Designing a nanobody against an archaeal pyridoxamine 5'-phosphate oxidase family protein

The target is a pyridoxamine 5'-phosphate oxidase family protein from a Candidatus Bathyarchaeota archaeon.

Target sequence: MPLPKHVQDLFNDFSAVKVLATKTGDLLHVIPVGSMCAPDVNTIALASVFMRETHENLVRARETGEKVSTLVVKASPREMLFLGYQVRCKVKGFETSGPIYENISEALRGMGLKVNGVWILEPLEVYDQSPGPNVGKRIA

Starting nanobody, numbered sequentially like the target: QVQLVESGGGLVQAEGSLRLSCLVSGDYSSFYTMGWYRQAPGKQREFVARISIFGILEYADSVRGRFTISKDNSKKTLYLQMGSLQPEDTAVYYCRLSSLKDYWGQGTQVTVSS

The two are predicted to dock like this:
């Protein structure tokens, strides 16, 4: 399911907060992921740098078909702006080469970080989580 | 379908300043890194500065503290403000937009006289 363009743009906005939720057994594991971005409307990507539990959860989800959830939010209270989108994804793969991997690795090199690889997620369901009358509604 | 056009180069005296501009046109995704590279005669092209999709600024050691990269999204323009210029900064400066594909401009000449 392609991301709406404005959702892709928010994932690519460095001022937005991006969050990944995965399962560890029966428990929810939720972390911020600053490297999360949308290289195209069919793809959400994130770098694996220091991940261990999240990495294992993503490996498991890839093997089982278990869905994972992402959230991107941007709040500017002085401008009365709050945007939020939840995207449920399947885990498609883990890349250690290719243009997505190379772009994300280059983008993080300025921080002295070695990127072990890039997780590739496929968007399945997109929900508007912005405050207002449409909160919780599926938009893709 | 993406085009990059550099401008703002020229001849300047040592310790002078220049501001380079790179106008971006065409259809491109929000997934990109932009930057500046330069090539002096007889040398390989080298990195100068970049601003990533994550907002991370990176500078080559030789220009850190003297050059500032910035962009104006409303004008679709990348800038390089160059200060305290020295003869070794003489080069052709190239704009780059890196996405799933790489795009390069034609370059603009910067010549710093002593």
């Amino acid at each position: 399911m392609p991301l709406p363009k404005h959702v892709q743009d928010l994932f690519n906005d460095f001022s937005a907060v991006k969050v990944l939720a995965t399962k560890t057994g029966d428990l929810l594991h939720v972390i911020p992921v600053g490297s999360m971005c949308a290289p195209d409307v069919n793809t959400i990507a994130l770098a694996s740098v220091f991940m261990r539990e999240t990495h294992e959860n993503l490996v498991r989800a890839r093997e089982t078909g278990e869905k994972v959830s992402t959230l991107v939010v941007k709040a500017s209270p002085r401008e009365m702006l709050f945007l939020g989108y939840q995207v449920r994804c399947k885990v498609k793969g883990f890349e250690t080469s290719g243009p997505i991997y190379e772009n994300i690795s280059e983008a993080l090199r300025g921080m002295g970080l070695k990127v072990n690889g890039v997780w590739i997620l496929e968007p399945l369901e997109v929900y508007d989580q912005s405050p207002g009358p449409n909160v919780g509604k599926r938009i893709a | 379908q993406v085009q990059l056009v550099e401008s703002g180069g020229g001849l300047v005296q040592a310790e002078g300043s220049l501001r380079l501009s790179c106008l971006v046109s065409g259809d491109y995704s929000s997934f990109y890194t932009m930057g500046w590279y330069r090539q002096a005669p007889g040398k390989q092209r080298e990195f100068v500065a970049r601003i990533s999709i994550f907002g991370i600024l990176e500078y080559a050691d030789s220009v850190r503290g003297r050059f500032t990269i910035s962009k104006d999204n409303s004008k679709k323009t990348l800038y390089l403000q160059m200060g305290s210029l020295q003869p070794e900064d003489t080069a052709v400066y190239y704009c780059r937009l890196s996405s799933l594909k790489d795009y390069w401009g034609q370059g603009t000449q910067v010549t710093v006289s002593s």

All structures and binding effects here are computed, not measured.

Following Phe31Val, Gly55Met and Ser99Gln in the nanobody, the target is predicted to be bound far worse than by the starting design. Phe31, in CDR1, lies against the target's Cys37, Pro39, Asn103 and Ile104, while the smaller valine makes no lasting contact. Met55 reaches the target's Phe14, and Gln99 keeps the backbone hydrogen bond to its Asn103. Losing the ring is a likely culprit, though the mutations are not tested separately.

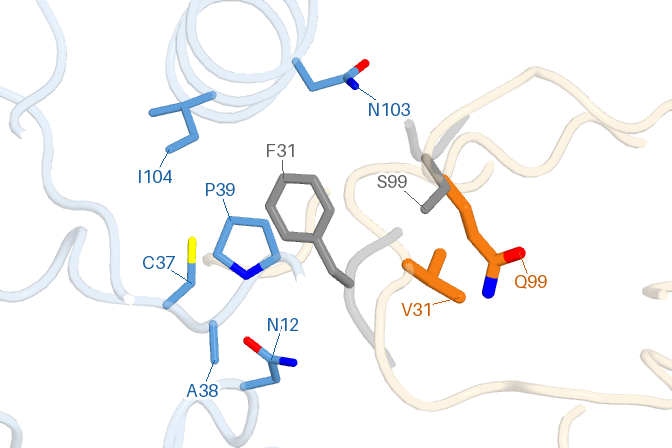
Phe31Val and Ser99Gln near the target's Cys37, Pro39, Asn103 and Ile104, with old side chains gray, new ones orange and target residues blue. The close-ups each come from a single predicted structure, whose polar contacts are dashed; a bond that most other predictions lack is treated as absent in the text.

The bottom line on Ser30Val, Thr33Ile and Arg50Tyr is much poorer predicted binding. In the starting design, Ser30 hydrogen-bonds to the target's Asp9 and Asn12, Thr33 grazes its Ala107, and Arg50 forms a salt bridge with its Glu106. The mutant gives up both a hydrogen-bonding serine and a positive charge, and cannot be placed reliably on the target.

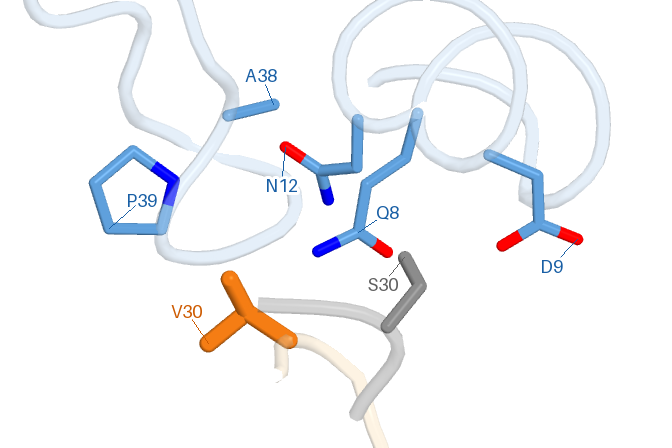
Ser30Val with the target's Gln8, Asp9 and Asn12.

With Ser52Val, the nanobody plausibly binds far worse, according to the model. Ser52, in CDR2, rests on the target's Ala107. The mutant docks differently, with Val52 against the target's Asn12 instead, which suggests that a branched side chain fits poorly in the original spot.

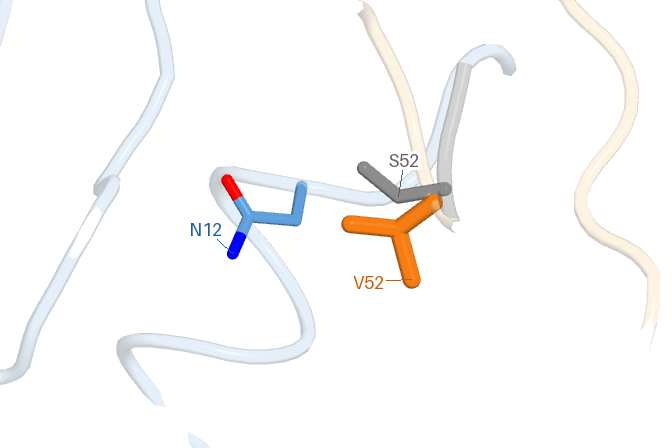
Ser52Val and the target's Asn12, with the old binder laid onto the new pose.

With Ser30Tyr in place, predicted binding falls sharply, and no trustworthy pose emerges. Tyrosine has a hydroxyl too, but at the end of a large ring, so it probably cannot take over serine's close hydrogen bonds to the target's Asp9 and Asn12.

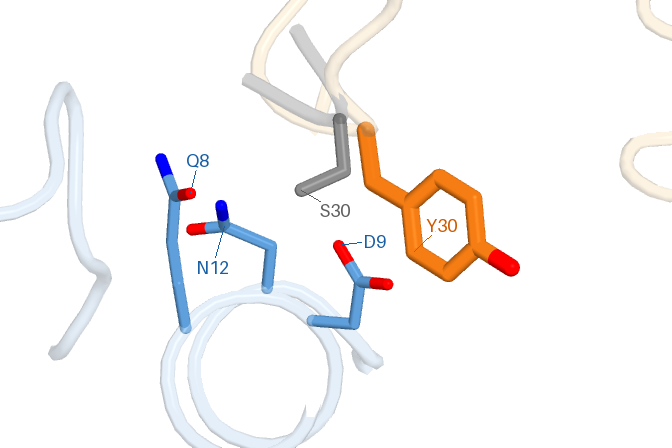
Ser30Tyr with the target's Gln8, Asp9 and Asn12.

Phe31Trp, applied to the starting design, yields a binder predicted to be tighter. Tryptophan keeps the contacts with the target's Cys37, Pro39 and Asn103, lets go of Ile104, and extends to Asn12, Ala38 and Ile100. The broader ring seems to cover this partly nonpolar patch more fully. Nearby, the binder's Thr33 gains a hydrogen bond to the target's Asn103. This mutant becomes the best design so far.

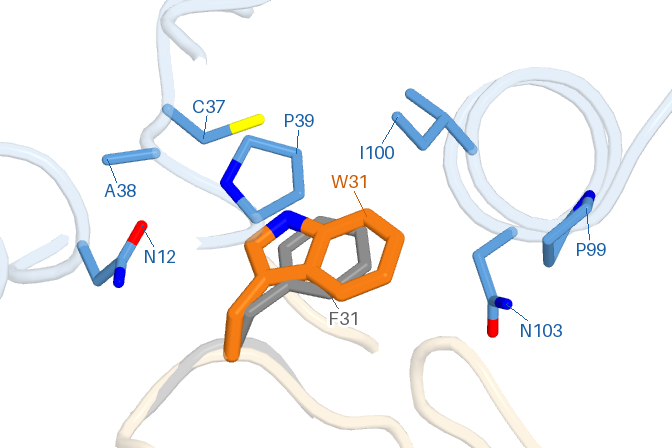
Phe31Trp among the target's Asn12, Cys37, Ala38, Pro39, Ile100 and Asn103.

Checked computationally, Ser52Ala looks like a wash. Alanine sits on the target's Ala107 just as serine does, so the hydroxyl appears dispensable here. The neighboring Phe54 and Ile56 of the binder shift their contacts, and the mutation is not kept.

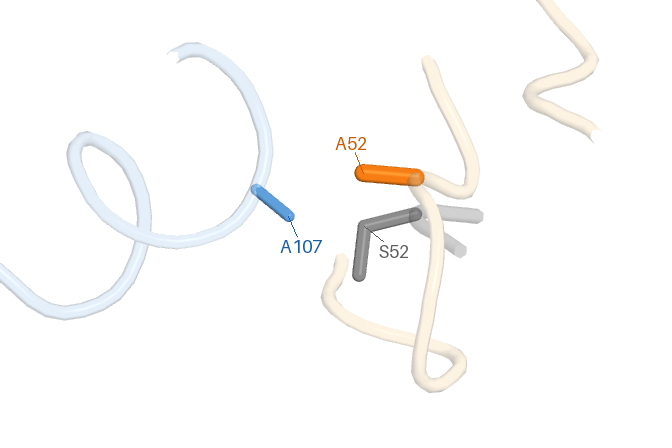
Ser52Ala beside the target's Ala107.

Following Phe54Ile, the target is expected to be bound worse than by the best design so far. Phe54, in CDR2, touches the target's Ser35, Ala107 and Leu108. Isoleucine retains Ala107 but trades the others for Phe14 and Met111. Being hydrophobic is apparently not enough, and shape may decide whether a side chain reaches Ser35 and Leu108. Phe54 stays.

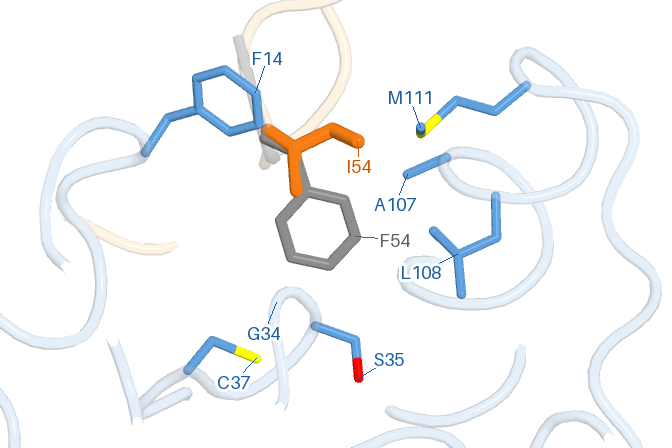
Phe54Ile among the target's Phe14, Ser35, Ala107, Leu108 and Met111.

The bottom line on Thr33Asn is improved predicted binding. Threonine hydrogen-bonds to the side chain of the target's Asn103. Asparagine bonds to both its side chain and its backbone, and in this model to the target's Glu106 as well. A compact amide that can both donate and accept hydrogen bonds seems well matched to this polar stretch of helix. Asn33 joins Trp31 in the best design so far.

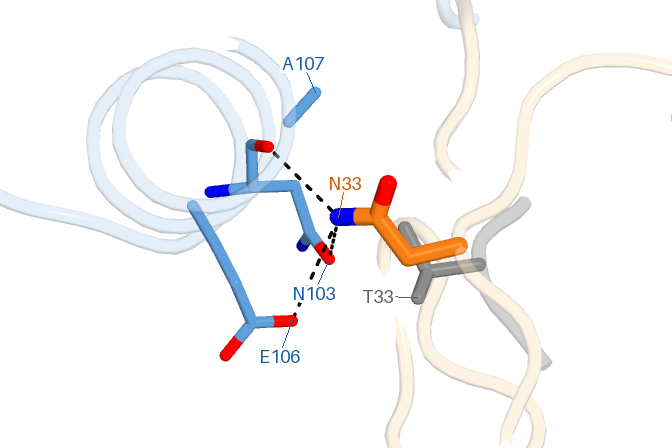
Thr33Asn with the target's Asn103, Glu106 and Ala107.

With Ser52Pro, Phe54Leu and Glu58Asp, the model suggests a nanobody that binds better. Pro52 stays on the target's Ala107, though without the hydrogen bond that serine makes to its backbone in the preceding design. Leu54 keeps the target's Ser35, Cys37 and Leu108, drops Ile104 and Ala107, and adds Phe14. The shorter Asp58 swaps a salt bridge with the target's Arg109 for a hydrogen bond to its Gly110 backbone, and the binder's Arg50 gains one to the Glu106 backbone. CDR2 may simply sit more snugly on the helix, but no single mutation can take the credit. All three are carried forward.

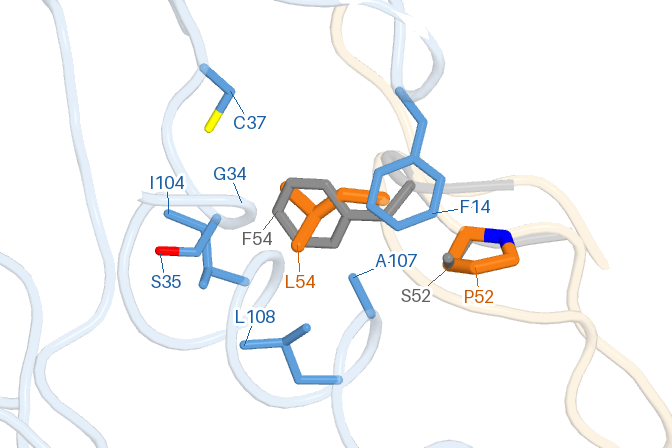
Phe54Leu and Ser52Pro near the target's Phe14, Ser35, Cys37, Ala107 and Leu108.

With Pro52Val, Leu54Gln and Asp58Gln in place, computed binding drops steeply. Val52 still touches the target's Ala107, but the polar Gln54 holds only Phe14, leaving Ser35, Cys37 and Leu108. Gln58 moves its hydrogen bonding from the target's Gly110 backbone to that of Glu106 and Ala107, and the binder's Arg50 loses its backbone bond. Lost hydrophobic packing could explain the result, as could valine at 52, which already fares badly on its own.

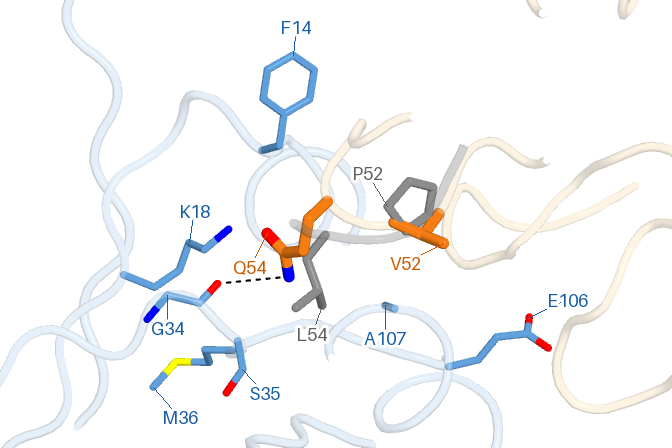
Leu54Gln and Pro52Val near the target's Phe14, Ser35, Glu106 and Ala107.

Ser30Thr, Trp31Phe and Ile56Asp, applied to the best design so far, yield a binder predicted to be far looser, with no dependable pose. The mutant adds a methyl group beside the target's Asp9 and Asn12, shrinks the ring at 31, and puts a charge where Ile56 lies on the target's Gly110 and Met111. The starting design docks with Phe31, so that reversal alone is unlikely to explain everything.

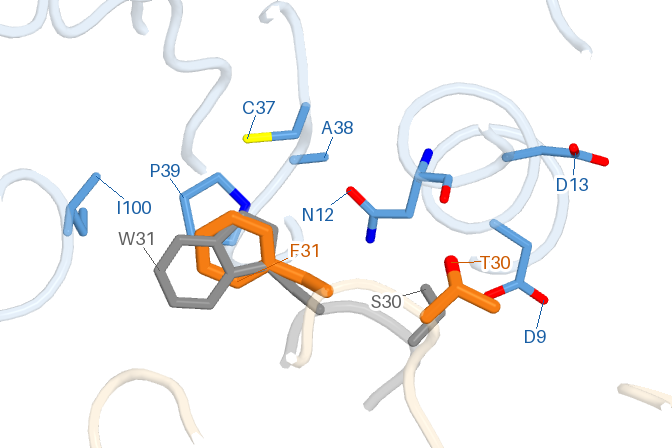
Trp31Phe and Ser30Thr near the target's Asp9, Asn12, Cys37, Pro39 and Ile100.

Checked in the model, Asn33Phe looks like a major downgrade. The ring lies against the target's Asn103 and Ala107 but cannot replace asparagine's hydrogen bonds to Asn103. Farther off, the binder's Asp58 loses its bond to the target's Gly110, and its Leu100 leaves the target's Asp40, hinting that the extra bulk nudges the whole interface.

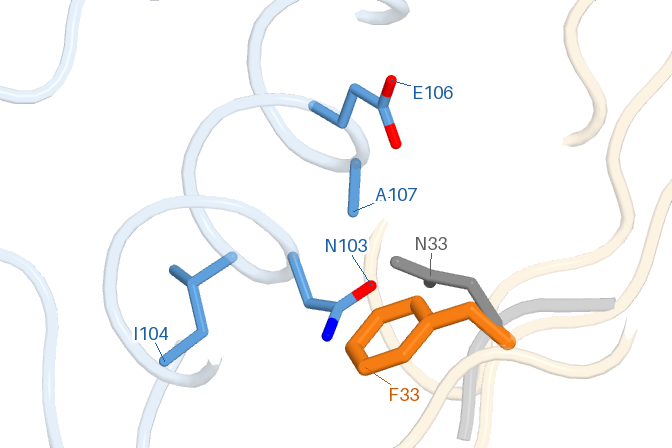
Asn33Phe with the target's Asn103, Ile104, Glu106 and Ala107.

Following Asn33His, Pro52Ile and Ser98Gln, the target is predicted to be bound far worse than by the best design so far. His33 keeps the bond to the backbone of the target's Asn103 but not to its side chain, and Gln98, in CDR3, turns from Asn103 to Glu106. Ile52 remains on the target's Ala107, while the binder's Arg50 and Asp58 lose their bonds to the target backbone. Every new side chain is larger, so crowding along the helix is a reasonable guess.

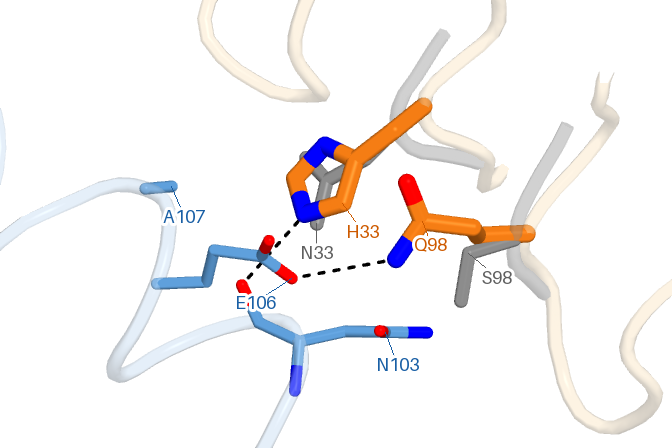
Asn33His and Ser98Gln with the target's Asn103, Glu106 and Ala107.

The bottom line on Trp31Phe, Arg50Gly and Gly55Gln is much poorer expected binding. The mutant loses tryptophan's broad ring and arginine's hold on the target's Glu106, and adds a side chain where Gly55 only brushes the target's Phe14 and Met111. No convincing complex is found, so the blame cannot be divided.

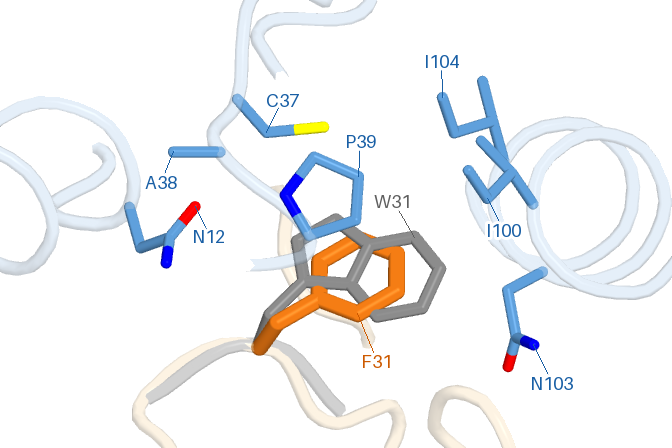
Trp31Phe among the target's Asn12, Cys37, Ala38, Pro39, Ile100 and Asn103.

With Arg50Val alone, the model again points to far worse binding. Arg50 lies along the target's Glu106, pairs with its charge and hydrogen-bonds to its backbone. The short, neutral valine has no stable contact, and the binder's Ile56 and Asp58 lose their respective links to the target's Met111 and Gly110. Arginine's grip on Glu106 seems to outweigh any repulsion from the target's nearby Arg109.

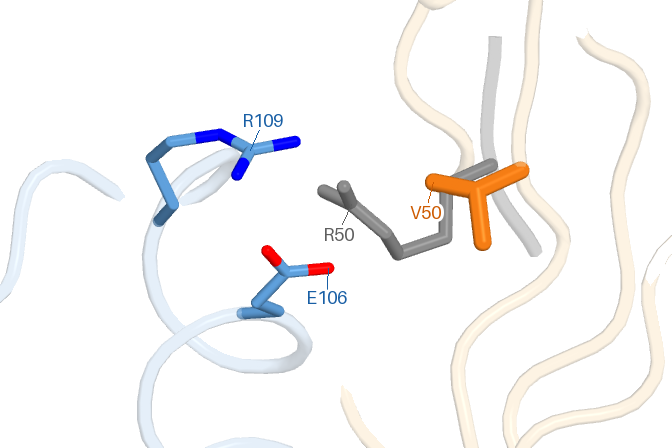
Arg50Val with the target's Glu106 and Arg109.

The best design overall carries Phe31Trp, Thr33Asn, Ser52Pro, Phe54Leu and Glu58Asp. It has a confidently modelled interface and is predicted to bind far better than the starting nanobody.

Final sequence: QVQLVESGGGLVQAEGSLRLSCLVSGDYSSWYNMGWYRQAPGKQREFVARIPILGILDYADSVRGRFTISKDNSKKTLYLQMGSLQPEDTAVYYCRLSSLKDYWGQGTQVTVSS

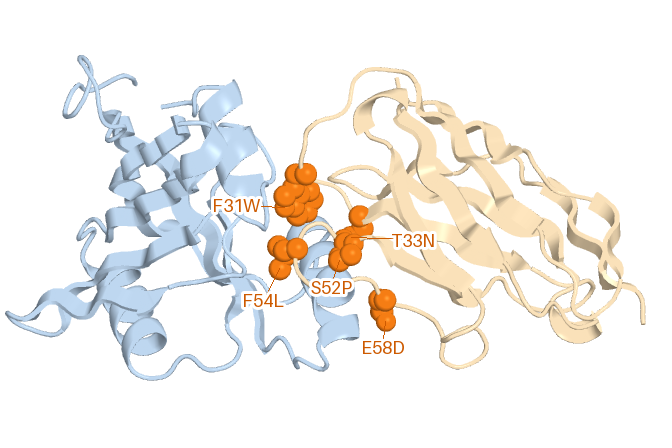
The final complex, with the target pale blue, the binder pale orange and side chains that differ from the start shown as orange spheres.

Against this target, the predictions favor a broad aromatic ring at binder position 31, with tryptophan covering the patch around the target's Cys37, Pro39 and Ile100. They favor small polar residues on either side: Ser30 for the target's Asp9 and Asn12, and Asn33 for its Asn103, which the binder's Ser98 and Ser99 backbone also hold. The target's Glu106 calls for a positive partner, supplied by the binder's Arg50 together with Arg96.

In CDR2, the predictions favor a compact residue at 52 against the target's Ala107, whether serine, alanine or proline, and leucine or phenylalanine at 54 to reach its Ser35 and Leu108. Ile56 and Asp58 cover the helix end around the target's Gly110, though neither is tested alone. The changes to avoid are rings at 30 or 33, valine or isoleucine at 52, isoleucine at 54 and the loss of Arg50. A small residue at 31 and polar ones at 54 or 56 also look unfavorable, but that evidence comes only from combined mutations.